An arginine flanked by a tryptophan and an aspartate marks the site addressed here, in a loop near the C-terminal end of a DUF1643 domain-containing protein from Bacillales. The binder was a 67-residue minibinder that met this target with two helices and the loop between them. All structures and effects were computed, so each outcome reflects a modelled interface and none comes from an assay.

Target sequence: MKKIRNVIRCDISTDARYRYVLEVRIAPEVTGAKKLVVLQKNPSTADEYTTDATVRRVENWAREKGFTIVSYLNLFAFRATDPEELNNYRYDEIVGEKNNYVITNELNLSDTVIIGWGNPSNIKKAYYNKRSREVHQLVMKSCGQIRVVGDLTKDGYPRHGLLWRDQWSVSRIEDCNVFAYMKSSS

Starting binder sequence: MKPTKEQLEKILEKIKEAEEILKSLVQTFFKMFPEEEDNKEVSYSFDDIYDALQDLKNFTNRELRKV

In silico complex, binder last:
């Protein structure tokens, strides 16, 4: 039997430059609703009709953990073929005007929130750390806790979804000073 | 001789294939070495491999913008 994957919604801006949320059902509707929110770096070139290796890994992990719905949110809502392109724009431009509102709304509607945006990967570290700190604080305000899959990268960032292994579970990070973007330098 | 657009797009496709292999390798490795004490340092190597693949992708996209 094929795995269920049905797009519930995809909020793309009118000019197609931003994707604020992609939400998918990954299990039969009769199994109930258990919603995972995953905060990623930026929208991939995969869309509501195509997948990539990362999306397939995240959804398989989520199915194994009993989630029935996955919502993908992003640090930067700007759609780009590679993250380095974001350096050519202003900070506010790459975040997207609606992004904080959409993130806050989705956090309030979820059963579990995981941050998984990975290392900076050639995005200006000043942009990346500023935005990571902002979104981290939105998650703390809404959920009261920070959750990752497994542990942090060597550089102090939440692990990207491509690297999530089946045996890793949700981990609550109590000391937020372990994150690179929470330290005074950077 | 500069690479063509088609040659550069082929490189991007190979990088996507490498991401699939990395995904599979991570799952296989941690199935064999499930204890954190045995695999923590190696887990950082997978982060490094992922970052290196993104570096190659970024380079290839920069070259694509030149053609």
């Amino acid at each position: 039997m094929k795995k269920i994957r049905n797009v519930i919604r995809c909020d793309i801006s009118t000019d197609a430059r931003y994707r604020y949320v992609l939400e998918v059902r990954i299990a039969p509707e009769v199994t109930g609703a258990k919603k995972l929110v995953v905060l990623q770096k930026n929208p991939s070139t995969a869309d509501e009709y195509t997948t990539d290796a990362t999306v397939r890994r995240v959804e398989n992990w989520a199915r194994e953990k009993g989630f029935t719905i996955v919502s993908y949110l992003n640090l930067f809502a700007f759609r780009a073929t590679d993250p380095e392109e974001l350096n050519n724009y202003r900070y506010d431009e790459i975040v997207g005007e609606k992004n904080n509102y959409v993130i806050t709304n989705e956090l309030n509607l979820s059963d579990t929130v995981i941050i998984g945006w990975g290392n900076p990967s050639n995005i200006k570290k000043a942009y990346y750390n500023k935005r990571s700190r902002e979104v981290h604080q939105l998650v703390m305000k809404s959920c009261g806790q920070i959750r990752v899959v497994g542990d942090l990268t060597k550089d102090g960032y939440p692990r990207h979804g491509l690297l999530w292994r089946d045996q890793w579970s949700v981990s609550r990070i109590e000391d937020c000073n372990v994150f690179a973007y929470m330290k005074s330098s950077s | 001789m500069k690479p063509t657009k088609e040659q550069l797009e082929k490189i991007l496709e190979k990088i996507k294939e490498a991401e699939e292999i990395l995904k599979s390798l991570v799952q296989t490795f941690f199935k064999m070495f499930p204890e954190e004490e045995d695999n923590k340092e190696v887990s950082y190597s997978f982060d490094d491999i992922y970052d290196a693949l993104q570096d190659l992708k970024n380079f290839t996209n920069r070259e694509l913008r030149k053609v």

In the starting model, the binder's first helix lay along target Ala53, Arg56, Arg57 and the stretch from Leu162 to Trp168. Its second helix ran from target Thr153 and Arg159, past Asn119 and Asn122, to Asp82 and Glu84. Each variant was built on and compared with the baseline, the best design up to that point. Replacements always refer to the binder.

The first variant, Y44N, replaced a second-helix tyrosine that packed against target Thr153 and Lys154. Given this replacement, the binder was predicted to bind worse, and the baseline stood. No reliable pose emerged. The starting interface may have depended on the broad surface of the ring, which asparagine cannot supply.

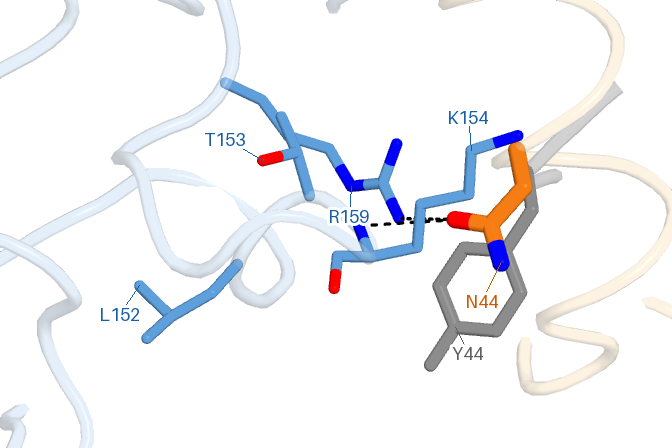
Y44N beside target Leu152, Thr153, Lys154 and Arg159, with the old side chain gray, the new one orange and target residues blue. Only one of the repeated predictions is pictured each time, with dashes for its possible hydrogen bonds; the discussion ignores those that don't recur across predictions.

The next variant combined E20L, K31T, Q54G and D55L. Binder Glu20 packed on target Ala53 and formed a salt bridge with Arg56, Asp55 hydrogen-bonded to target Asn122, and Lys31 and Gln54 only grazed the surface. With these present, the predicted hold loosened, and the set was dropped. The binder could not be placed with confidence. Leucine can make neither polar interaction, and glycine tends to destabilize a helix, so several causes were plausible.

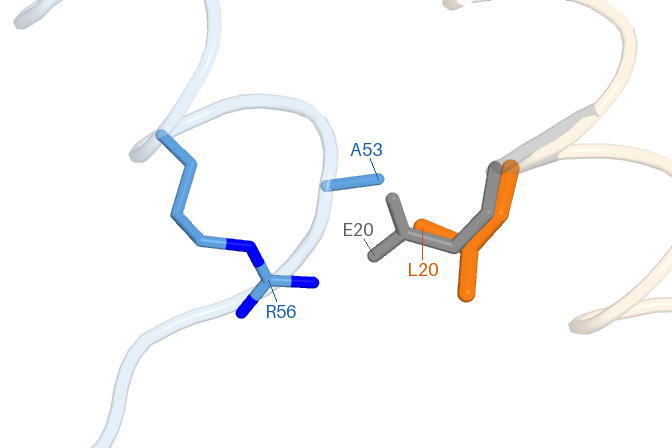
E20L near target Ala53 and Arg56, with the variant laid onto the earlier design's pose.

E20R, S43A, F46Y and N58K were tried together. Besides the Glu20 salt bridge, they affected a hydrogen bond from binder Ser43 to target Arg159 and the light contacts of Phe46 with target Leu163 and of Asn58 around target Asp82. Predicted affinity decreased relative to the baseline, which was kept. The pose was uncertain, though an arginine facing target Arg56 would be expected to turn attraction into repulsion.

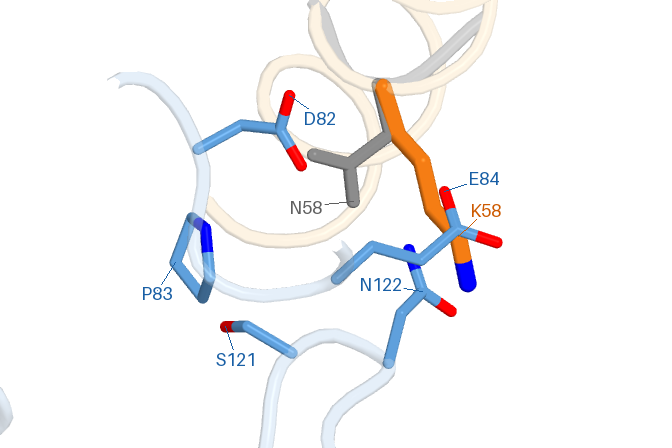
N58K near target Asp82, Pro83, Glu84, Ser121 and Asn122, with the variant laid onto the earlier design's pose.

Another variant carried V26K, P34H, D47L and Q54S. Binder Val26 rested on target Leu163, Asp47 packed on target Thr153 and paired with Arg159, and Pro34 and Gln54 were marginal. So altered, the binder was expected to bind worse, and it was set aside. No dependable pose was found. A charge beside a leucine and a leucine beside a charge both looked unsuitable, but neither was tested alone.

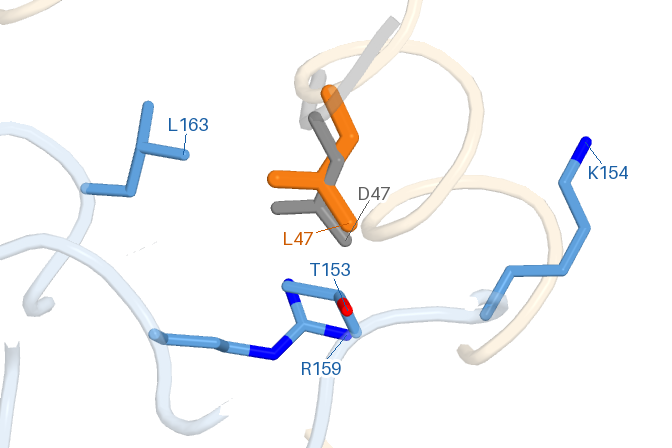
D47L near target Thr153, Lys154, Arg159 and Leu163, with the variant laid onto the earlier design's pose.

E20V changed only the glutamate that touched target Ala53 and Arg56. With valine there, the modelled grip weakened, and Glu20 was retained. Although the pose was unresolved, the cost could be assigned to this position. Valine lacks the charge and reach to pair with arginine, and its branched side chain suits a helix less well.

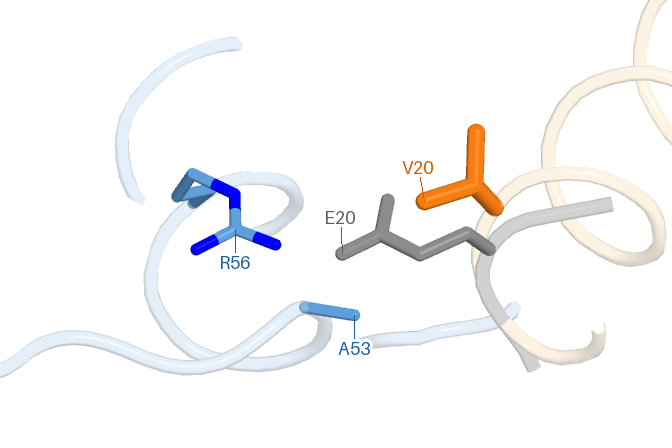
E20V beside target Ala53 and Arg56.

F30D and N58S acted on distant parts of the site. Binder Phe30, in the first helix, packed against target Arg165 and Trp168, while Asn58 skimmed target residues 82 to 84, Ser121 and Asn122. Computed affinity increased greatly, and this variant became the baseline. Asp30 formed a salt bridge with target Arg165 and hydrogen-bonded to the backbone of Asp166 and Gln167, despite the nearby charge of Asp166. Ser58 hydrogen-bonded to target Asp82 and Asn122 and packed on Glu84. Both short side chains appeared to find well-placed polar partners, and the credit could not be divided.

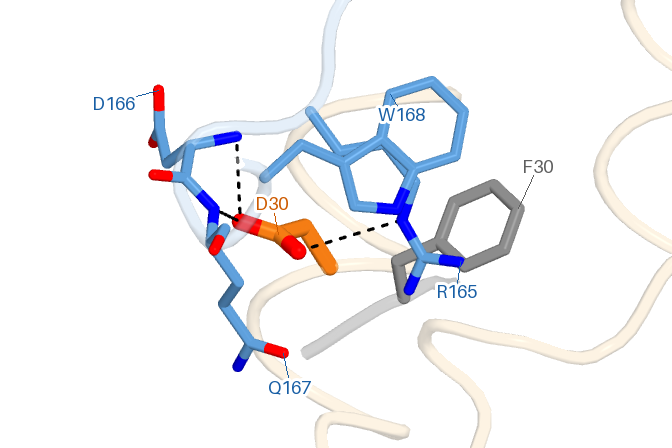
F30D beside target Arg165, Asp166, Gln167 and Trp168.

E19A, E20T, E37Q and D55L followed. Binder Glu19 now only brushed target Ala53 and Leu162, and the backbone of Glu37 hydrogen-bonded to target Trp168. Glu20 and Asp55 still engaged target Arg56 and Asn122. The binder given these replacements was predicted to bind far worse and was discarded. It had no trustworthy pose. The removal of three acidic residues from the first helix and loop, near a basic part of the target, may have contributed.

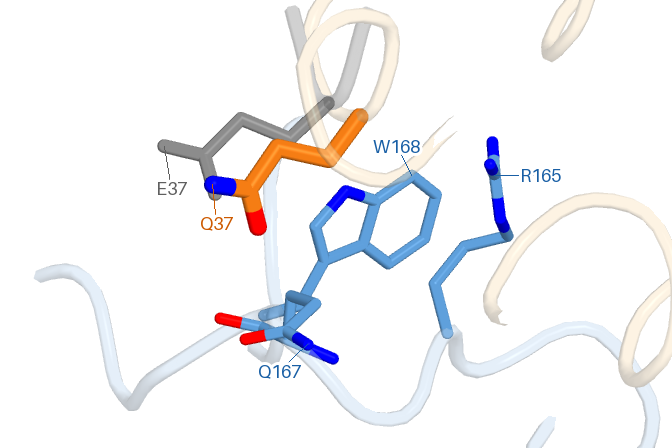
E37Q beside target Arg165, Gln167 and Trp168.

Y44N was then applied to the current baseline, where binder Tyr44 packed on target Lys154 but no longer on Thr153. With it present, the predicted hold stayed about the same, and the tyrosine was kept. Asn44 still packed on target Lys154 and added a hydrogen bond to Arg159. The replacement that had harmed the starting design was thus tolerated here, perhaps because an interface better anchored elsewhere depended less on the ring.

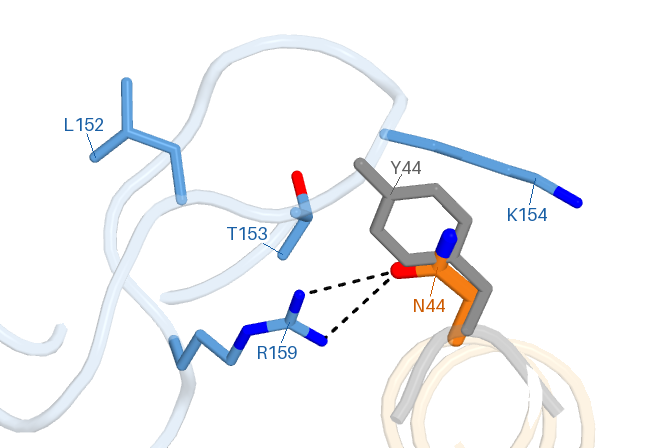
Y44N beside target Leu152, Thr153, Lys154 and Arg159.

In the variant with E20D, F33Q, P34S and S58K, the binder's loop residues Phe33 and Pro34 had only faint contact with target Arg165 and Gln167. Glu20 paired with target Arg56, and Ser58 linked target Asp82 and Asn122. Predicted affinity fell sharply, leaving the baseline unchanged. No pose could be trusted. Lysine may have been too long for the space serine filled, although the shortened acid and altered loop were also possible causes.

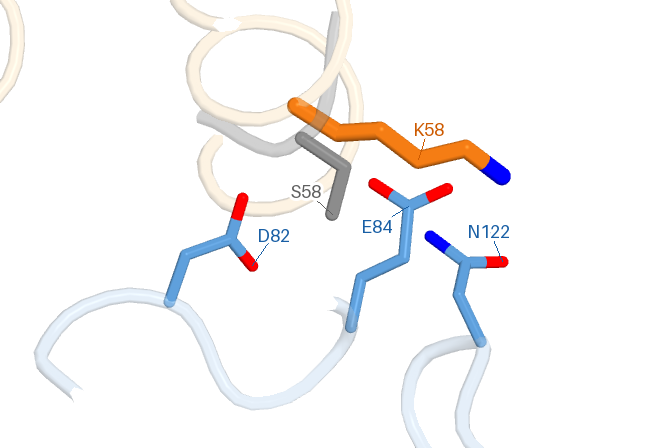
S58K beside target Asp82, Glu84 and Asn122.

K40L and F46W both lay in the second helix, where Lys40 formed a salt bridge with target Asp151 and Phe46 lightly touched target Leu163. A binder carrying both was expected to bind much worse, and neither was adopted. Its placement was uncertain. Leucine could not maintain the charge pair, and the larger tryptophan might have disturbed packing within the binder.

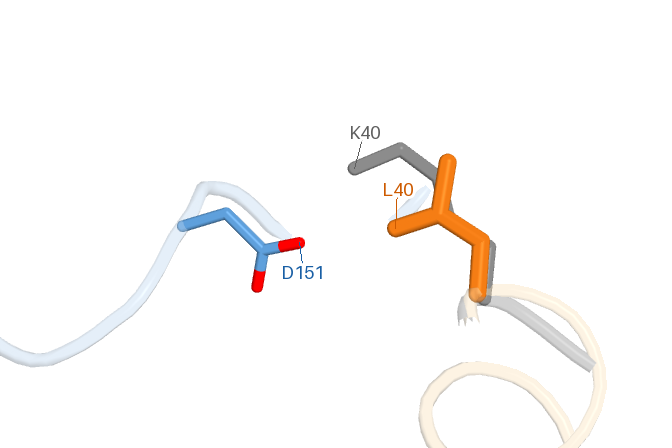
K40L beside target Asp151.

N61Y altered a residue late in the second helix that packed on and hydrogen-bonded to target Asp82. With tyrosine in place, the modelled hold tightened, and the replacement entered the baseline. Tyr61 packed on both target Thr81 and Asp82 and hydrogen-bonded to Thr81. The ring probably helped by covering more of this loop while still offering a polar group. Farther away, binder Gln27 made hydrogen bonds to target Arg57 and the backbone of Trp164 and Asp166.

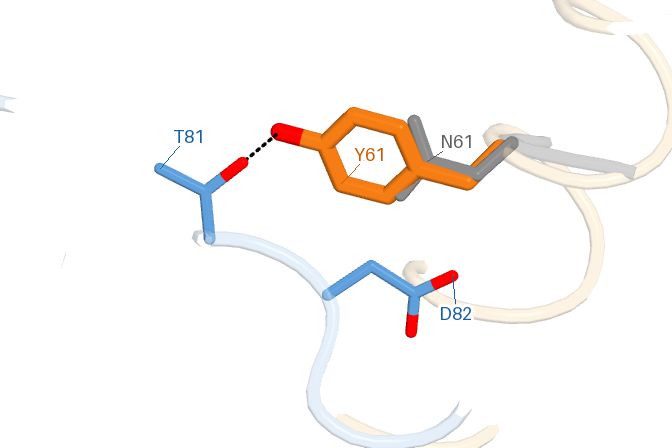
N61Y beside target Thr81 and Asp82.

E20Y, Q27E, R62H and R65K involved that Gln27 network, the Glu20 salt bridge, and the salt bridges from binder Arg62 and Arg65 to target Glu84 and Asp82. Computed affinity dropped steeply, and the variant was not kept. Tyr20 and Glu27 made no stable contact, His62 merely packed on target Glu84, and Lys65 grazed target Glu85. The loss of charge pairs along both helices offered a likely explanation. Even Glu27 failed to pair with target Arg57, although their charges were complementary.

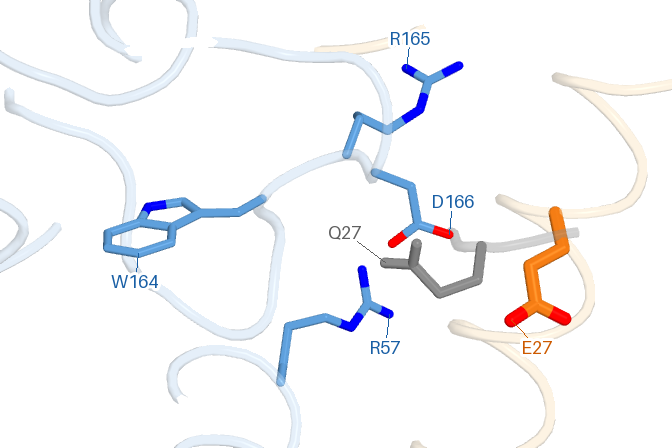
Q27E beside target Arg57, Trp164, Arg165 and Asp166.

A further variant comprised E20T, L22F, V26G and R65N. Binder Leu22 and Val26 both packed on target Leu163, with Val26 also reaching Arg165, while Glu20 and Arg65 held their salt bridges. Given this set, the binder was predicted to bind far worse, so the baseline remained. No convincing pose resulted. Beyond the lost charges, glycine would strip away nonpolar surface, and phenylalanine might crowd what was left.

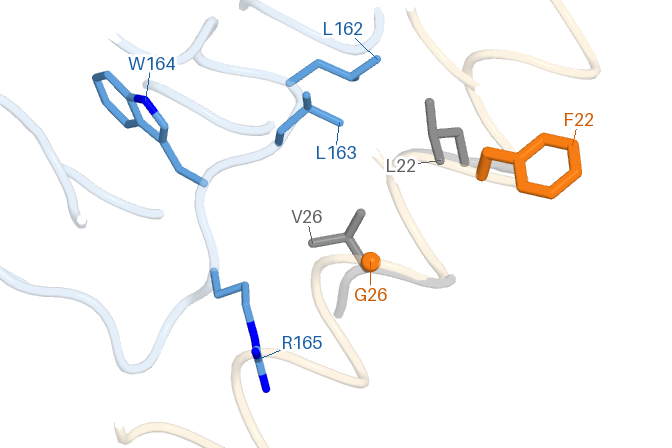
V26G and L22F near target Leu162, Leu163, Trp164 and Arg165, with the variant laid onto the earlier design's pose.

E35A, S43P, D51E and D55N were introduced together. Binder Glu35 had no stable partner and Ser43 packed on target Trp168. Asp51 hydrogen-bonded to target Asn119 but sat near the like charge of Asp155, and Asp55 bonded to target Asn122. With these present, the predicted grip strengthened, and all four were carried forward. Glu51 packed on and hydrogen-bonded to both target Asn119 and Ser121, and no longer lay close to Asp155. Asn55 and Pro43 preserved their predecessors' contacts, Ala35 grazed the target's Arg165 loop, and Tyr61 lost its hydrogen bond to target Thr81. The longer reach of Glu51 was a plausible source of the gain, but it was not isolated.

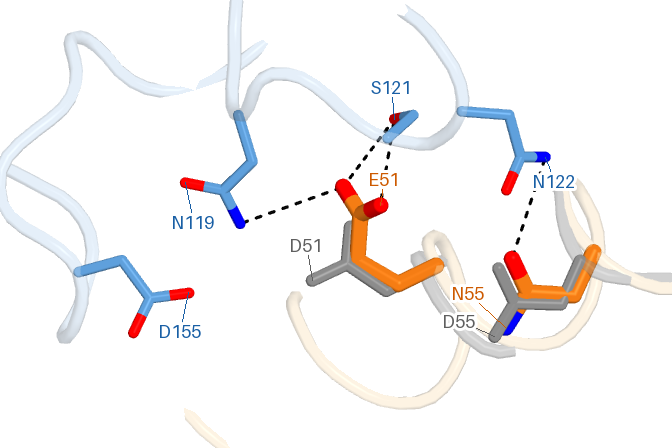
D51E and D55N beside target Asn119, Ser121, Asn122 and Asp155.

E20D and D30F shortened the acid paired with target Arg56 and restored phenylalanine where Asp30 engaged target Arg165, Asp166 and Gln167. Predicted affinity decreased greatly, and the pair was rejected. Asp20 kept the salt bridge but lost its packing on target Ala53. Phe30 packed on target Arg165 and Trp168 and made a backbone hydrogen bond to Arg165, but could not reproduce the aspartate's side-chain bonds. This supported a preference for aspartate at position 30, though E20D may have shared the cost.

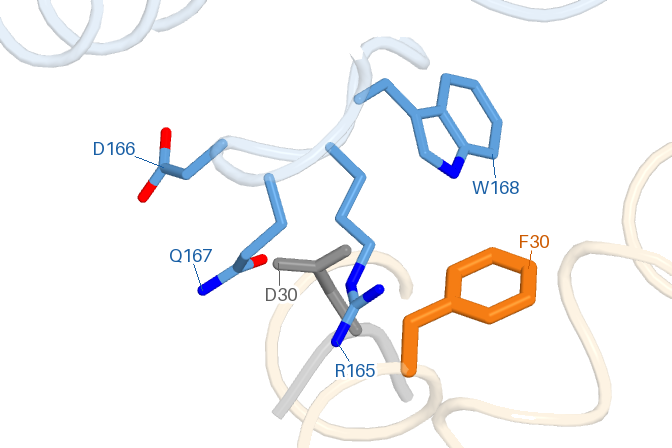
D30F beside target Arg165, Asp166, Gln167 and Trp168.

K23A truncated a first-helix lysine that packed on target Ala53, Arg57 and Leu162 and lay near the positive charge of Arg56. With alanine there, the binder was expected to bind about as well, and the baseline was retained. Ala23 touched only target Leu162, on which binder Glu19 now also packed. Relief of repulsion may have offset the lost packing.

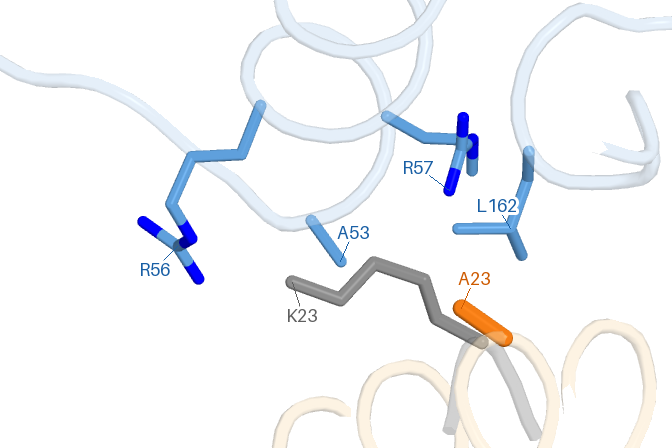
K23A beside target Ala53, Arg56, Arg57 and Leu162.

Q27D, D30Q, K40Y and R62H replaced a glutamine packed on target Arg57 and the binder's salt-bridge partners for target Arg165, Asp151 and Glu84. With these in place, the modelled hold loosened, and none was kept. Asp27 paired with target Arg57 but approached the like charge of Asp166. Gln30 hydrogen-bonded to target Asp166 without pairing with Arg165, and Tyr40 and His62 had no lasting contact. The new salt bridge apparently did not compensate for those removed.

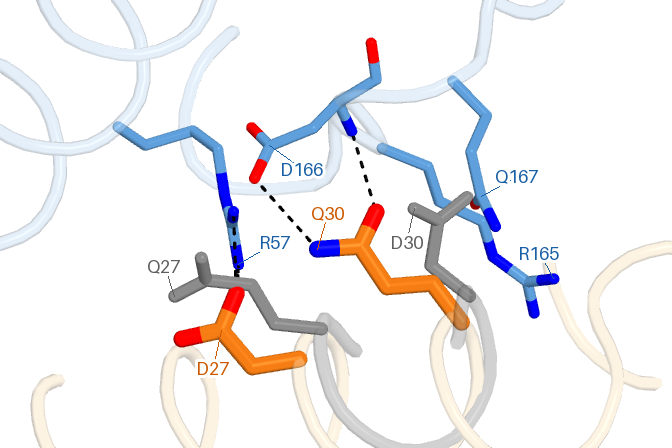
D30Q and Q27D beside target Arg57, Arg165, Asp166 and Gln167.

E20L, L22I, K40S and Y61F affected the salt bridges to target Arg56 and Asp151 and the packing on target Leu163, Thr81 and Asp82. Computed affinity fell far below that of the baseline, which stood. Leu20 packed on target Ala53 and Arg56, Ile22 shifted to target Leu162, and Ser40 lost contact, while Phe61 packed as the tyrosine had. The result suggested that nonpolar contact was a poor substitute for the missing charge pairs.

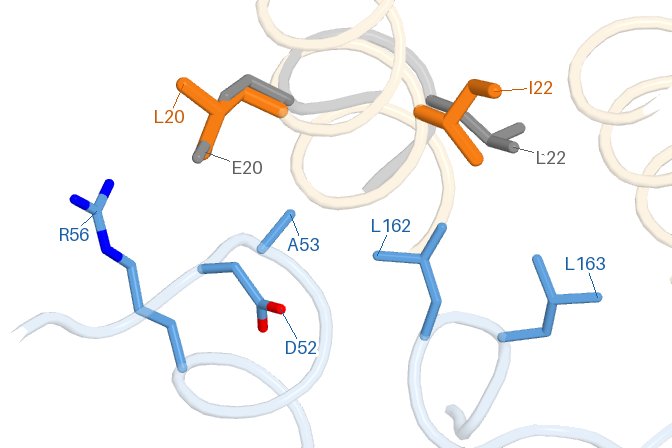
E20L and L22I beside target Asp52, Ala53, Arg56, Leu162 and Leu163.

The best design therefore carried F30D, E35A, S43P, D51E, D55N, N58S and N61Y. Its interface was modelled with confidence, and it was predicted to bind far better than the starting design.

Final binder sequence: MKPTKEQLEKILEKIKEAEEILKSLVQTFDKMFPAEEDNKEVPYSFDDIYEALQNLKSFTYRELRKV

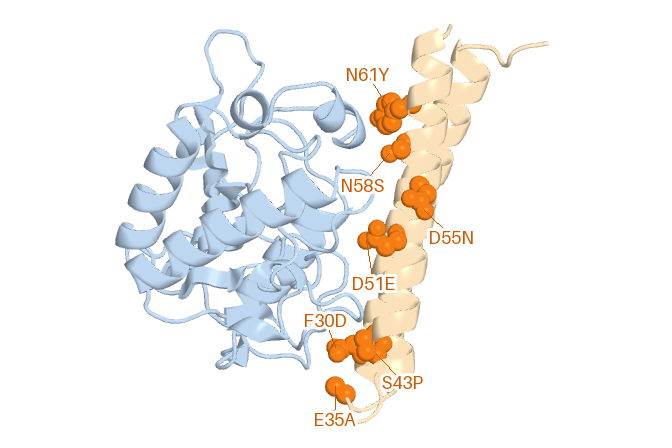
The final complex, with the target pale blue, the binder pale orange and the side chains that differ from the start as orange spheres.

Overall, the predictions favored a binder with matched charges around a small nonpolar patch. In the first helix, they favored glutamate at position 20 against target Ala53 and Arg56, and aspartate at 30 against target Arg165 and the adjoining backbone. Binder Leu22, Val26 and Tyr50 covered the patch at target Leu162 and Leu163. In the second helix, the favored design paired Lys40, Asp47, Arg62 and Arg65 with target Asp151, Arg159, Glu84 and Asp82, respectively. It also offered hydrogen-bonding side chains at 51, 55 and 58 to the target's Asn119 to Asn122 loop, with a small serine at 58, and laid an aromatic ring at 61 over target Thr81 and Asp82.

Position 23 tolerated alanine, and position 44 tolerated asparagine only after the interface had improved elsewhere. The predictions disfavored every variant that replaced Glu20, as well as those that removed other salt bridges, put lysine at 58, or put lysine or glycine at 26. Only the preferences at 20 and 61 and the results at 23 and 44 rested on single replacements, and the remainder were inferred from combined changes or modelled contacts.